# Reading a minibinder interface, edit by edit

The target is a discoidin domain-containing protein from Bacteroidales.

Target sequence: MNKQYQYNGVTTLTDGLKGNGNYKTGRWIAFYRNDMDVTIDLQQPTEISSVAFTTCVEKGDWVFDARGFTVEVSDDGNNFTEVASEEYPAMKESDRNGLYEHKLTFTLVQARYVRVLVPSEKSIPQWHGGRGNSGFLFVDEVTIE

Starting minibinder: NNFEVAFAEILDKIFQELKKDFKKIAKKEIKDEKEFNEAMGDFIEAMFELMAEGTKELEKLLQ

Predicted complex (target, then binder):
Amino acid sequence: MNKQYQYNGVTTLTDGLKGNGNYKTGRWIAFYRNDMDVTIDLQQPTEISSVAFTTCVEKGDWVFDARGFTVEVSDDGNNFTEVASEEYPAMKESDRNGLYEHKLTFTLVQARYVRVLVPSEKSIPQWHGGRGNSGFLFVDEVTIE
Amino acid sequence: NNFEVAFAEILDKIFQELKKDFKKIAKKEIKDEKEFNEAMGDFIEAMFELMAEGTKELEKLLQ
Repeated sequence: MNKQYQYNGVTTLTDGLKGNGNYKTGRWIAFYRNDMDVTIDLQQPTEISSVAFTTCVEKGDWVFDARGFTVEVSDDGNNFTEVASEEYPAMKESDRNGLYEHKLTFTLVQARYVRVLVPSEKSIPQWHGGRGNSGFLFVDEVTIE
Repeated sequence: NNFEVAFAEILDKIFQELKKDFKKIAKKEIKDEKEFNEAMGDFIEAMFELMAEGTKELEKLLQ
């Protein structure tokens, strides 16, 4: 059974944007000058092997893809163990706008708590007019399976 | 629905026009590149907040 967890971030953009291909109409959770760092309580020990999320990219509006993706798990909510991690390169000018899917798969583990770390862009690339500034990170639907 | 999609497109057009005008004003008033980029970021953030509020109100009307 698939579970979907949504987390309202620490930014001001969370409830008016939805992830249906037009980020201005969806329930996107936005991060600006900060990272997504959420801990999801599955309510009971659960066997899991993947975590996924979707981002929306619109470079002209300074909305950029994630710079990384790390998954940690815990039985008690205090002691976390990393089960997967990936770093992403900065976006290139040729990279498309639109939805990006990110998924980490790992050896099956039993956990109650899942910590999901998704760094935002902190230094927009030199090819862009906003170069050196932070980009916006829009995230929709964290899925744990 | 089609109305929600049309509304989002209108908001995006308004956002793009306001961004264009804000950029012109900011280029005239702010000479330092770092300060200019910070103003652009703050403007974009403010616009996202306004659009989120507008979308939220539209959802209420369609209930």

Every structure here is computed, not measured, and each effect on binding is likewise a computational call, based on how well a structure prediction model rated the interface.

## Step 1: positions 18, 49 and 54

How would binding to the target shift if the starting binder took on L18E/E49F/G54A?

Result: It would probably strengthen, by a plain margin. All three edits are kept, and the edited design becomes the reference. Position 18 is on helix 1, and 49 and 54 are on helix 2. Only position 49 meets the target: Glu49 grazes the target's Thr12, whereas Phe49 packs against the target's Tyr5 and hydrogen-bonds to it through its own backbone. An aromatic side chain probably suits a tyrosine neighbour better than a charged one. The binder also shifts on the target, and the edits came together, so the gain can't be assigned to Phe49 alone.

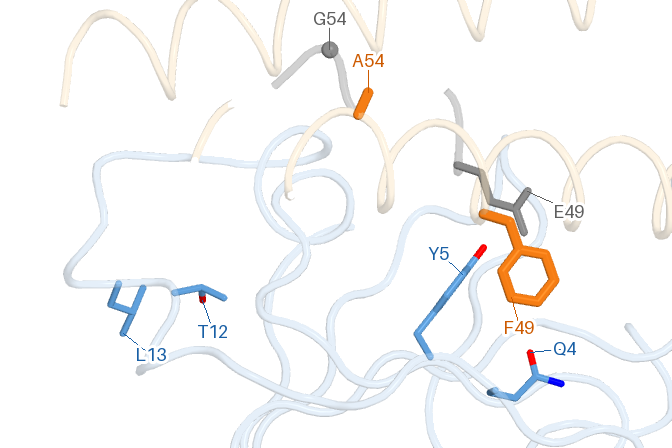
Close-up of E49F and G54A, with the old side chains gray, the new ones orange and the target's residues, including Tyr5 and Thr12, blue. The close-ups each come from a single predicted structure, whose polar contacts are dashed; the description keeps to bonds found in a majority of the models.

## Step 2: positions 15, 17, 52 and 54

Assuming the F15M/E17K/A52S/A54Y variant were built, would it beat the reference at binding the target?

Result: Probably not; it is predicted to fall plainly short, and the reference stands. On helix 1, Phe15 packs on the target's Lys24 and Asp61, and Met15 holds neither steadily. On helix 2, Ser52 gains packing on the target's Tyr7, and the binder's Ile44 now reaches the target's Asp61. Lys17 and Tyr54 find no steady partner. The likeliest reading is that the new contacts don't make up for the lost aromatic packing at 15, though four edits moved at once.

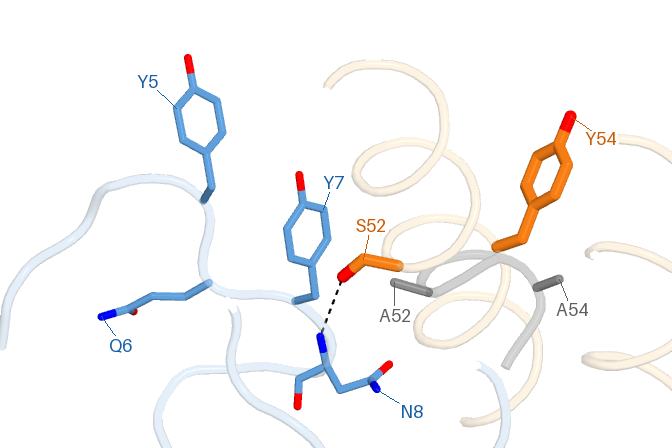
Close-up of A52S and A54Y near the target's Tyr5 and Tyr7.

## Step 3: positions 15 and 45

State whether F15T/E45M is favourable or unfavourable for binding.

Result: Unfavourable, with a large predicted loss; the reference is unchanged. In the reference, Phe15 packs on the target's Lys24 and Asp61. Glu45, on helix 2, packs on the target's Tyr32 and Phe136, and its backbone hydrogen-bonds to Tyr5. With both edits the model finds no placement it trusts, so there are no new contacts to compare. Threonine is much smaller than phenylalanine and probably can't fill its place, but the share owed to Met45 stays unknown.

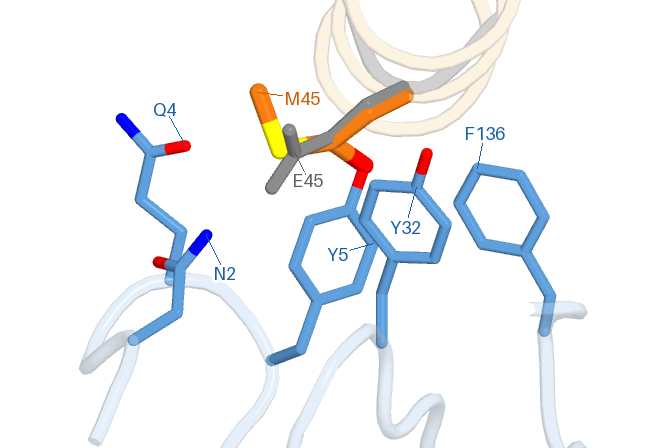
Close-up of E45M near the target's Tyr5, Tyr32 and Phe136.

## Step 4: positions 5 and 45

How would binding to the target shift if the binder took on V5E/E45N?

Result: It would probably strengthen, by a plain margin. Both edits are carried into the new reference. Asn45 keeps the packing on the target's Tyr32 and Phe136, and adds packing on and a hydrogen bond to Tyr7, in place of the backbone bond to Tyr5. Glu5, on helix 1, only brushes the target's Asn2. The pose moves too: the binder's Glu59 gains a salt bridge with the target's Arg27, while Phe48 leaves Tyr23. A smaller, uncharged polar side chain may sit more easily among these aromatic rings, but V5E came along with it.

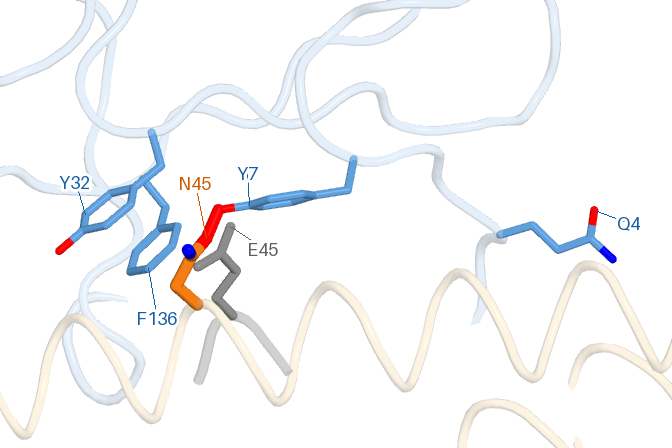
Close-up of E45N near the target's Tyr7, Tyr32 and Phe136.

## Step 5: positions 8, 12, 44 and 48

Assuming the A8L/D12I/I44M/F48H variant were built, would it beat the reference at binding the target?

Result: Most likely not; the predicted drop is large, and the reference stays. On helix 2, Ile44 packs on the target's Trp62 and Phe136, and Phe48 packs on Tyr7, Val63, Phe136 and Phe138. On helix 1, Ala8 lightly touches Asn2, and Asp12 sits near Asp61, a like charge. None of this can be traced in the variant, whose pose the model doesn't trust. Histidine is more polar than phenylalanine and probably a poorer match for such a greasy patch, but the four edits can't be separated.

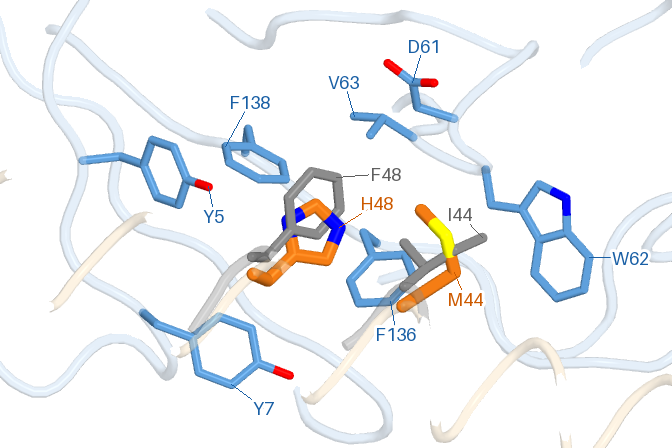
Close-up of F48H and I44M, with the variant laid onto the earlier design's pose, near the target's Trp62, Val63, Phe136 and Phe138.

## Step 6: positions 5 and 19

State whether E5S/K19T is favourable or unfavourable for binding.

Result: Unfavourable, and strongly so by prediction; neither edit is kept. Both positions are on helix 1. Glu5 has only a faint touch on the target's Asn2. Lys19 does far more: it forms a salt bridge with the target's Asp61 and hydrogen-bonds to the backbone of Gly60. The variant has no dependable pose. Threonine carries no charge, so it can't replace the salt bridge, which is probably much of the trouble.

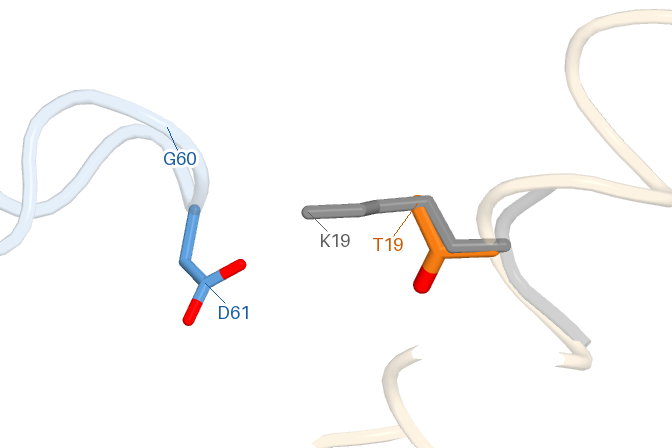
Close-up of K19T, with the variant laid onto the earlier design's pose, near the target's Gly60 and Asp61.

## Step 7: positions 33 and 41

How would binding to the target shift if the binder took on E33Q/G41W?

Result: It would likely weaken, and by a lot; the reference holds. Both residues are on helix 2. Glu33 forms a salt bridge with the target's Arg131. Gly41 lies close to the target's Tyr32, Trp62, Asn133 and Phe136, just touching them. The model can't place the variant with confidence. A large tryptophan where glycine already touches the target probably has too little room, although the neutral Gln33 also gives up a charge.

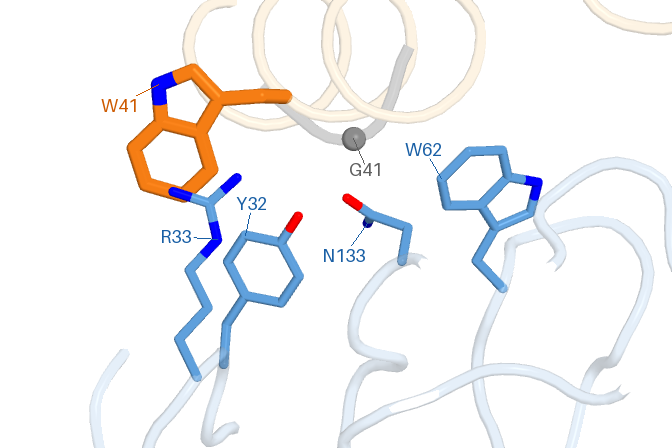
Close-up of G41W, with the variant laid onto the earlier design's pose, near the target's Tyr32, Trp62 and Asn133.

## Step 8: positions 5, 8, 45 and 54

Assuming the E5V/A8L/N45E/A54L variant were built, would it beat the reference at binding the target?

Result: Probably not; it is expected to fall far short, so nothing changes in the reference. Glu45 keeps its hold on the target's Tyr32 and Phe136 but loses Tyr7, both the packing and the hydrogen bond. Other contacts appear as the pose shifts: Leu8 packs on the target's Thr25, the binder's Asp12 pairs with Lys24, and Asn37 packs on Asn133. Val5 and Leu54 meet nothing steadily. The contacts alone don't explain so large a drop.

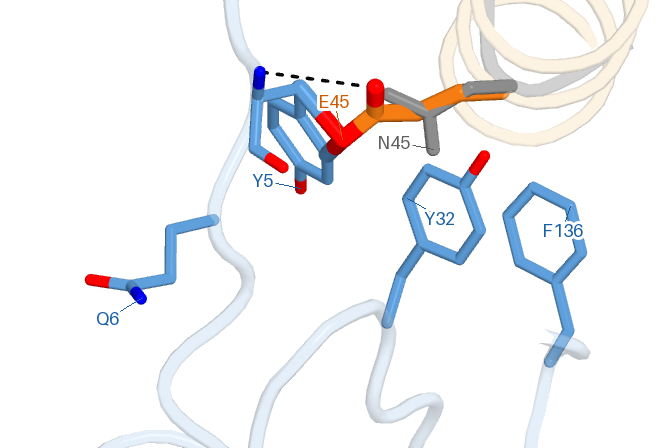
Close-up of N45E, with the old binder laid onto the new pose, near the target's Tyr5, Tyr32 and Phe136.

## Step 9: positions 16, 41 and 49

State whether Q16T/G41M/F49M is favourable or unfavourable for binding.

Result: Unfavourable, with a large predicted loss; the reference remains. Gln16, on helix 1, hydrogen-bonds to the target's Asp61. On helix 2, Gly41 skims Tyr32, Trp62, Asn133 and Phe136, and Phe49 packs on Tyr7. Once all three change, the model offers no reliable pose. As with tryptophan, added bulk at 41 is a plausible cause, but the edits at 16 and 49 may share it.

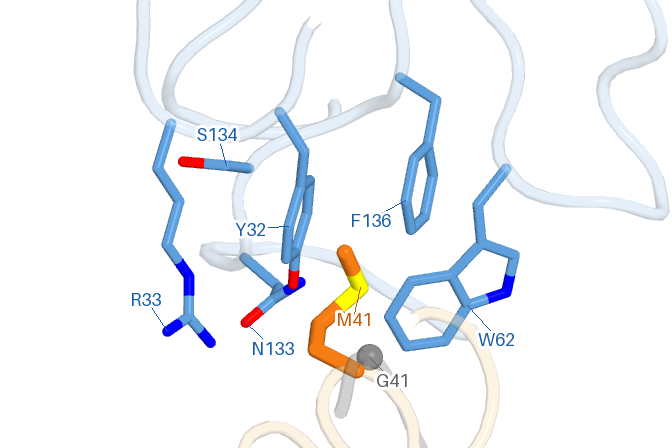
Close-up of G41M, with the variant laid onto the earlier design's pose, near the target's Tyr32, Trp62, Asn133 and Phe136.

## Step 10: positions 17, 44, 46 and 58

How would binding to the target shift if the binder took on E17K/I44M/A46G/L58F?

Result: It would probably strengthen, by a plain margin, and all four edits join the reference. Only position 44 meets the target. Ile44 packs on the target's Trp62 and Phe136; Met44 keeps both and adds Asp61. Methionine's longer side chain may account for the wider reach. Lys17 on helix 1, and Gly46 and Phe58 on helix 2, have no steady target contact, just like the residues they replace, so any part they play isn't visible at the interface.

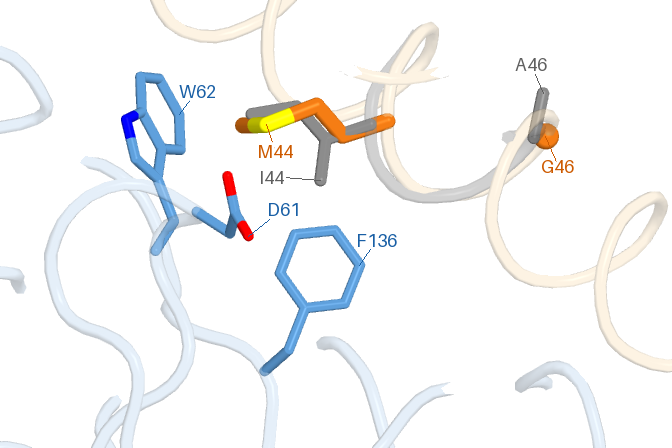
Close-up of I44M and A46G, with the old binder laid onto the new pose, near the target's Asp61, Trp62 and Phe136.

## Step 11: positions 15, 45 and 55

Assuming the F15I/N45F/T55K variant were built, would it beat the reference at binding the target?

Result: Most likely not; the model expects a much weaker binder, and the reference is kept. Ile15 loses the packing that Phe15 has on the target's Asp61. Phe45 still packs on Tyr32 and Phe136. Lys55, on helix 2, gains hydrogen bonds to the backbone of Tyr23, Lys24 and Gly26 and packs on Lys24 and Thr25. The binder's Met51 picks up Tyr23, while Met44 loses Trp62. New contacts around Lys24 apparently don't compensate for what is disturbed elsewhere.

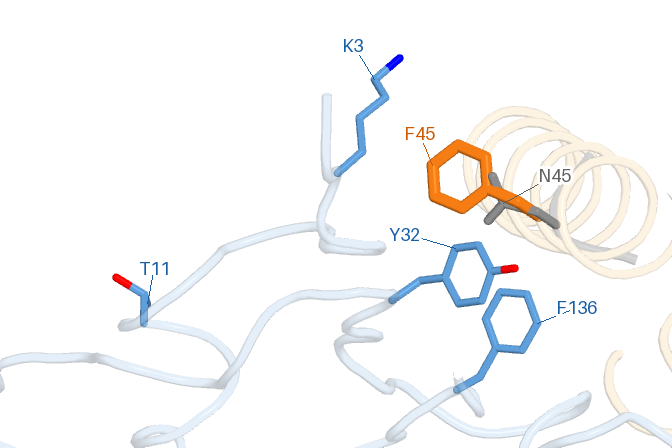
Close-up of N45F near the target's Tyr32 and Phe136.

## Step 12: positions 4, 8, 38 and 49

State whether E4Q/A8E/E38Q/F49Y is favourable or unfavourable for binding.

Result: Unfavourable, by a plain predicted margin; the reference stays. On helix 1, Gln4 is as idle as Glu4, while Glu8 now packs on the target's Thr25. On helix 2, Gln38 brushes Arg33 and Asn133 just as Glu38 does. Tyr49 packs on Tyr5 and hydrogen-bonds to it through its backbone, where Phe49 has no steady contact. The listed contacts grow while the prediction worsens, so they don't explain the result.

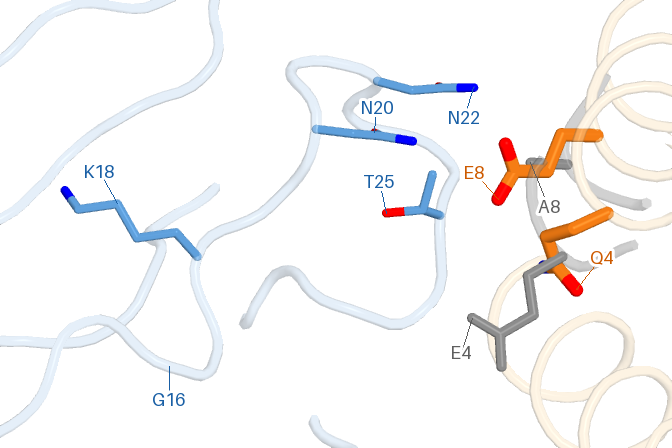
Close-up of A8E and E4Q near the target's Lys18, Asn22 and Thr25.

## Step 13: positions 4, 33, 45 and 56

How would binding to the target shift if the binder took on E4A/E33Q/N45Q/K56L?

Result: It would likely weaken by a wide margin, and no edit is kept. The clearest loss is at 33, where Glu33's salt bridge with the target's Arg131 disappears and Gln33 has no steady contact. Glutamine has no charge to offer the arginine, which probably matters here. Gln45 packs on Tyr32 and Phe136 as Asn45 does, and positions 4 and 56 are away from the target before and after.

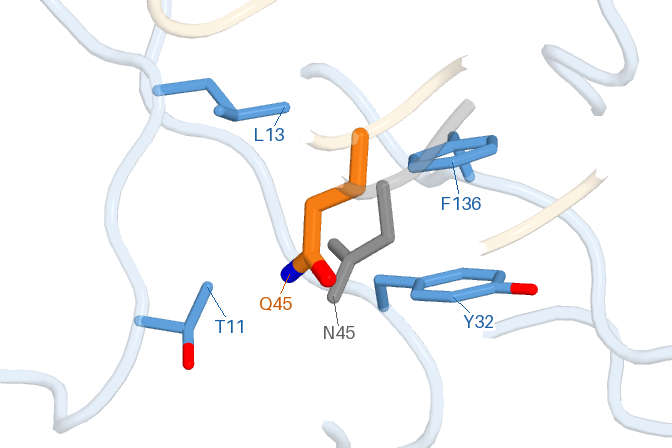
Close-up of N45Q near the target's Tyr32 and Phe136.

## Step 14: positions 15, 45, 48 and 56

Assuming the F15R/N45Q/F48Y/K56R variant were built, would it beat the reference at binding the target?

Result: Probably not; a large shortfall is predicted, and the reference is unchanged. Arg15 swaps Phe15's packing on the target's Asp61 for a salt bridge with it. Tyr48 hydrogen-bonds to Asp61's backbone and keeps Phe136 and Phe138, but loses Val63. Gln45 holds the same partners as Asn45, Arg56 has none, and the binder's Met44 lets go of Asp61. The polar gains seem not to repay the lost packing.

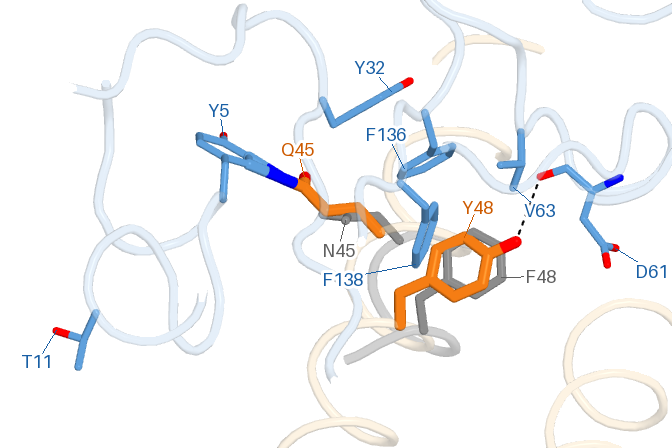
Close-up of F48Y and N45Q near the target's Tyr32, Asp61, Val63, Phe136 and Phe138.

## Step 15: positions 16 and 38

State whether Q16N/E38S is favourable or unfavourable for binding.

Result: Unfavourable, by a plain predicted margin; the reference stands. Gln16's hydrogen bond to the target's Asp61 fades to a light touch with Asn16. Ser38 moves the other way, turning Glu38's faint contact with Arg33 into a hydrogen bond. Asparagine is shorter than glutamine, so it probably reaches Asp61 less well, though the pose also shifts.

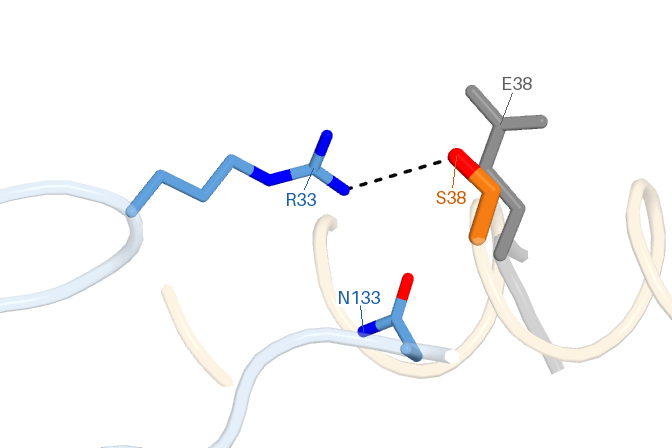
Close-up of E38S near the target's Arg33 and Asn133.

## Step 16: positions 16, 37, 38 and 59

How would binding to the target shift if the binder took on Q16T/N37L/E38I/E59H?

Result: It would likely weaken, with a large predicted loss, and the reference is retained. Besides Gln16's bond to Asp61, the edits remove Asn37, which packs on the target's Trp62 and Gly130 and hydrogen-bonds to the backbone of Gly129 and Arg131. Glu38 has only light contacts, and Glu59 none. The variant's pose is too uncertain to read. Leucine's side chain can't hydrogen-bond, a likely handicap at 37.

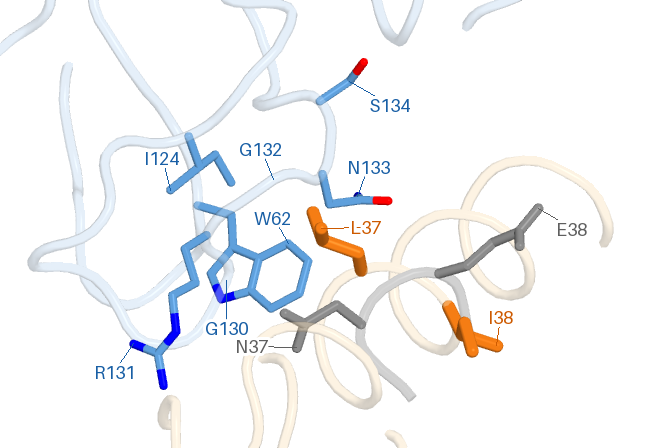
Close-up of N37L and E38I, with the variant laid onto the earlier design's pose, near the target's Trp62, Gly130, Arg131 and Asn133.

## Step 17: positions 15 and 42

Assuming the F15M/D42L variant were built, would it beat the reference at binding the target?

Result: Most likely not; it is predicted to be far weaker, and neither edit is kept. Met15 only skims the target's Tyr23, Lys24 and Asp61. On helix 2, Asp42 gives up its salt bridge with Arg33, and Leu42 merely grazes Tyr32 and Arg33. Asn45 gains packing on Tyr5, but Asn37 loses its bond to Arg131's backbone and Met44 loses Trp62. Uncharged leucine can't pair with arginine, which probably contributes.

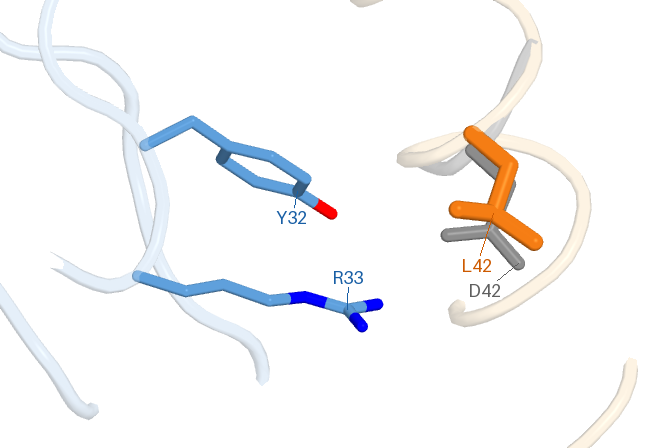
Close-up of D42L near the target's Tyr32 and Arg33.

## The final design

The best design is the reference set in step 10. It carries V5E, E17K, L18E, I44M, E45N, A46G, E49F, G54A and L58F, and is predicted to bind far better than the starting design.

Final sequence: NNFEEAFAEILDKIFQKEKKDFKKIAKKEIKDEKEFNEAMGDFMNGMFFLMAEATKEFEKLLQ

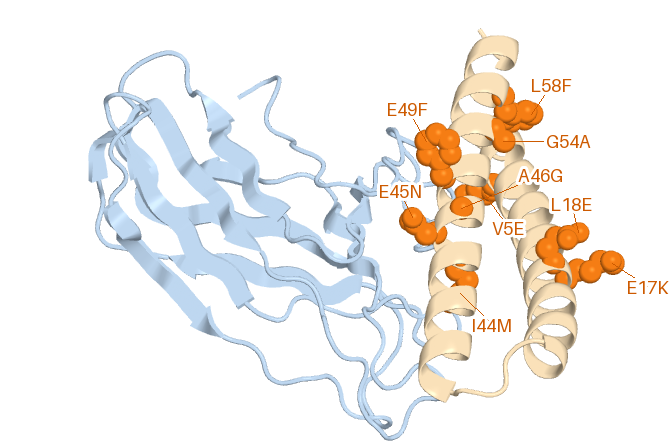
The whole final complex, with the target pale blue, the binder pale orange and the side chains that differ from the start shown as orange spheres.

## What this target wants from a binder

The predictions favor a greasy centre ringed by matched polar contacts. On helix 2, Met40, Met44 and Phe48 cover the target's Trp62, Val63, Phe136 and Phe138. Position 48 wants phenylalanine; variants with histidine or tyrosine there fared far worse. Position 44 accepts methionine, though I44M also appeared in a failing combination. At 45, compact, polar asparagine is the best choice seen, since every set that replaced it with Glu, Gln or Phe lost heavily.

Around that centre, charges should oppose the target's: Lys19 for Asp61, Glu33 for Arg131 and Asp42 for Arg33. Gln16 and Asn37 should keep side chains that can hydrogen-bond and are long enough to reach. Phe15 should stay aromatic, as Met, Thr, Ile and Arg all came with losses.

The things to avoid are bulk at Gly41, neutral replacements for the charged partners, and extra contacts near Lys24 and Thr25 bought at the centre's expense. Asp12, close to the target's Asp61, remains a possible weak spot; its one replacement, isoleucine, came in a failing set.

Most of these lessons rest on edits made together, so they are leanings, not proofs. Several edits kept in the final design touch nothing on the target, and the contacts can't say what they add.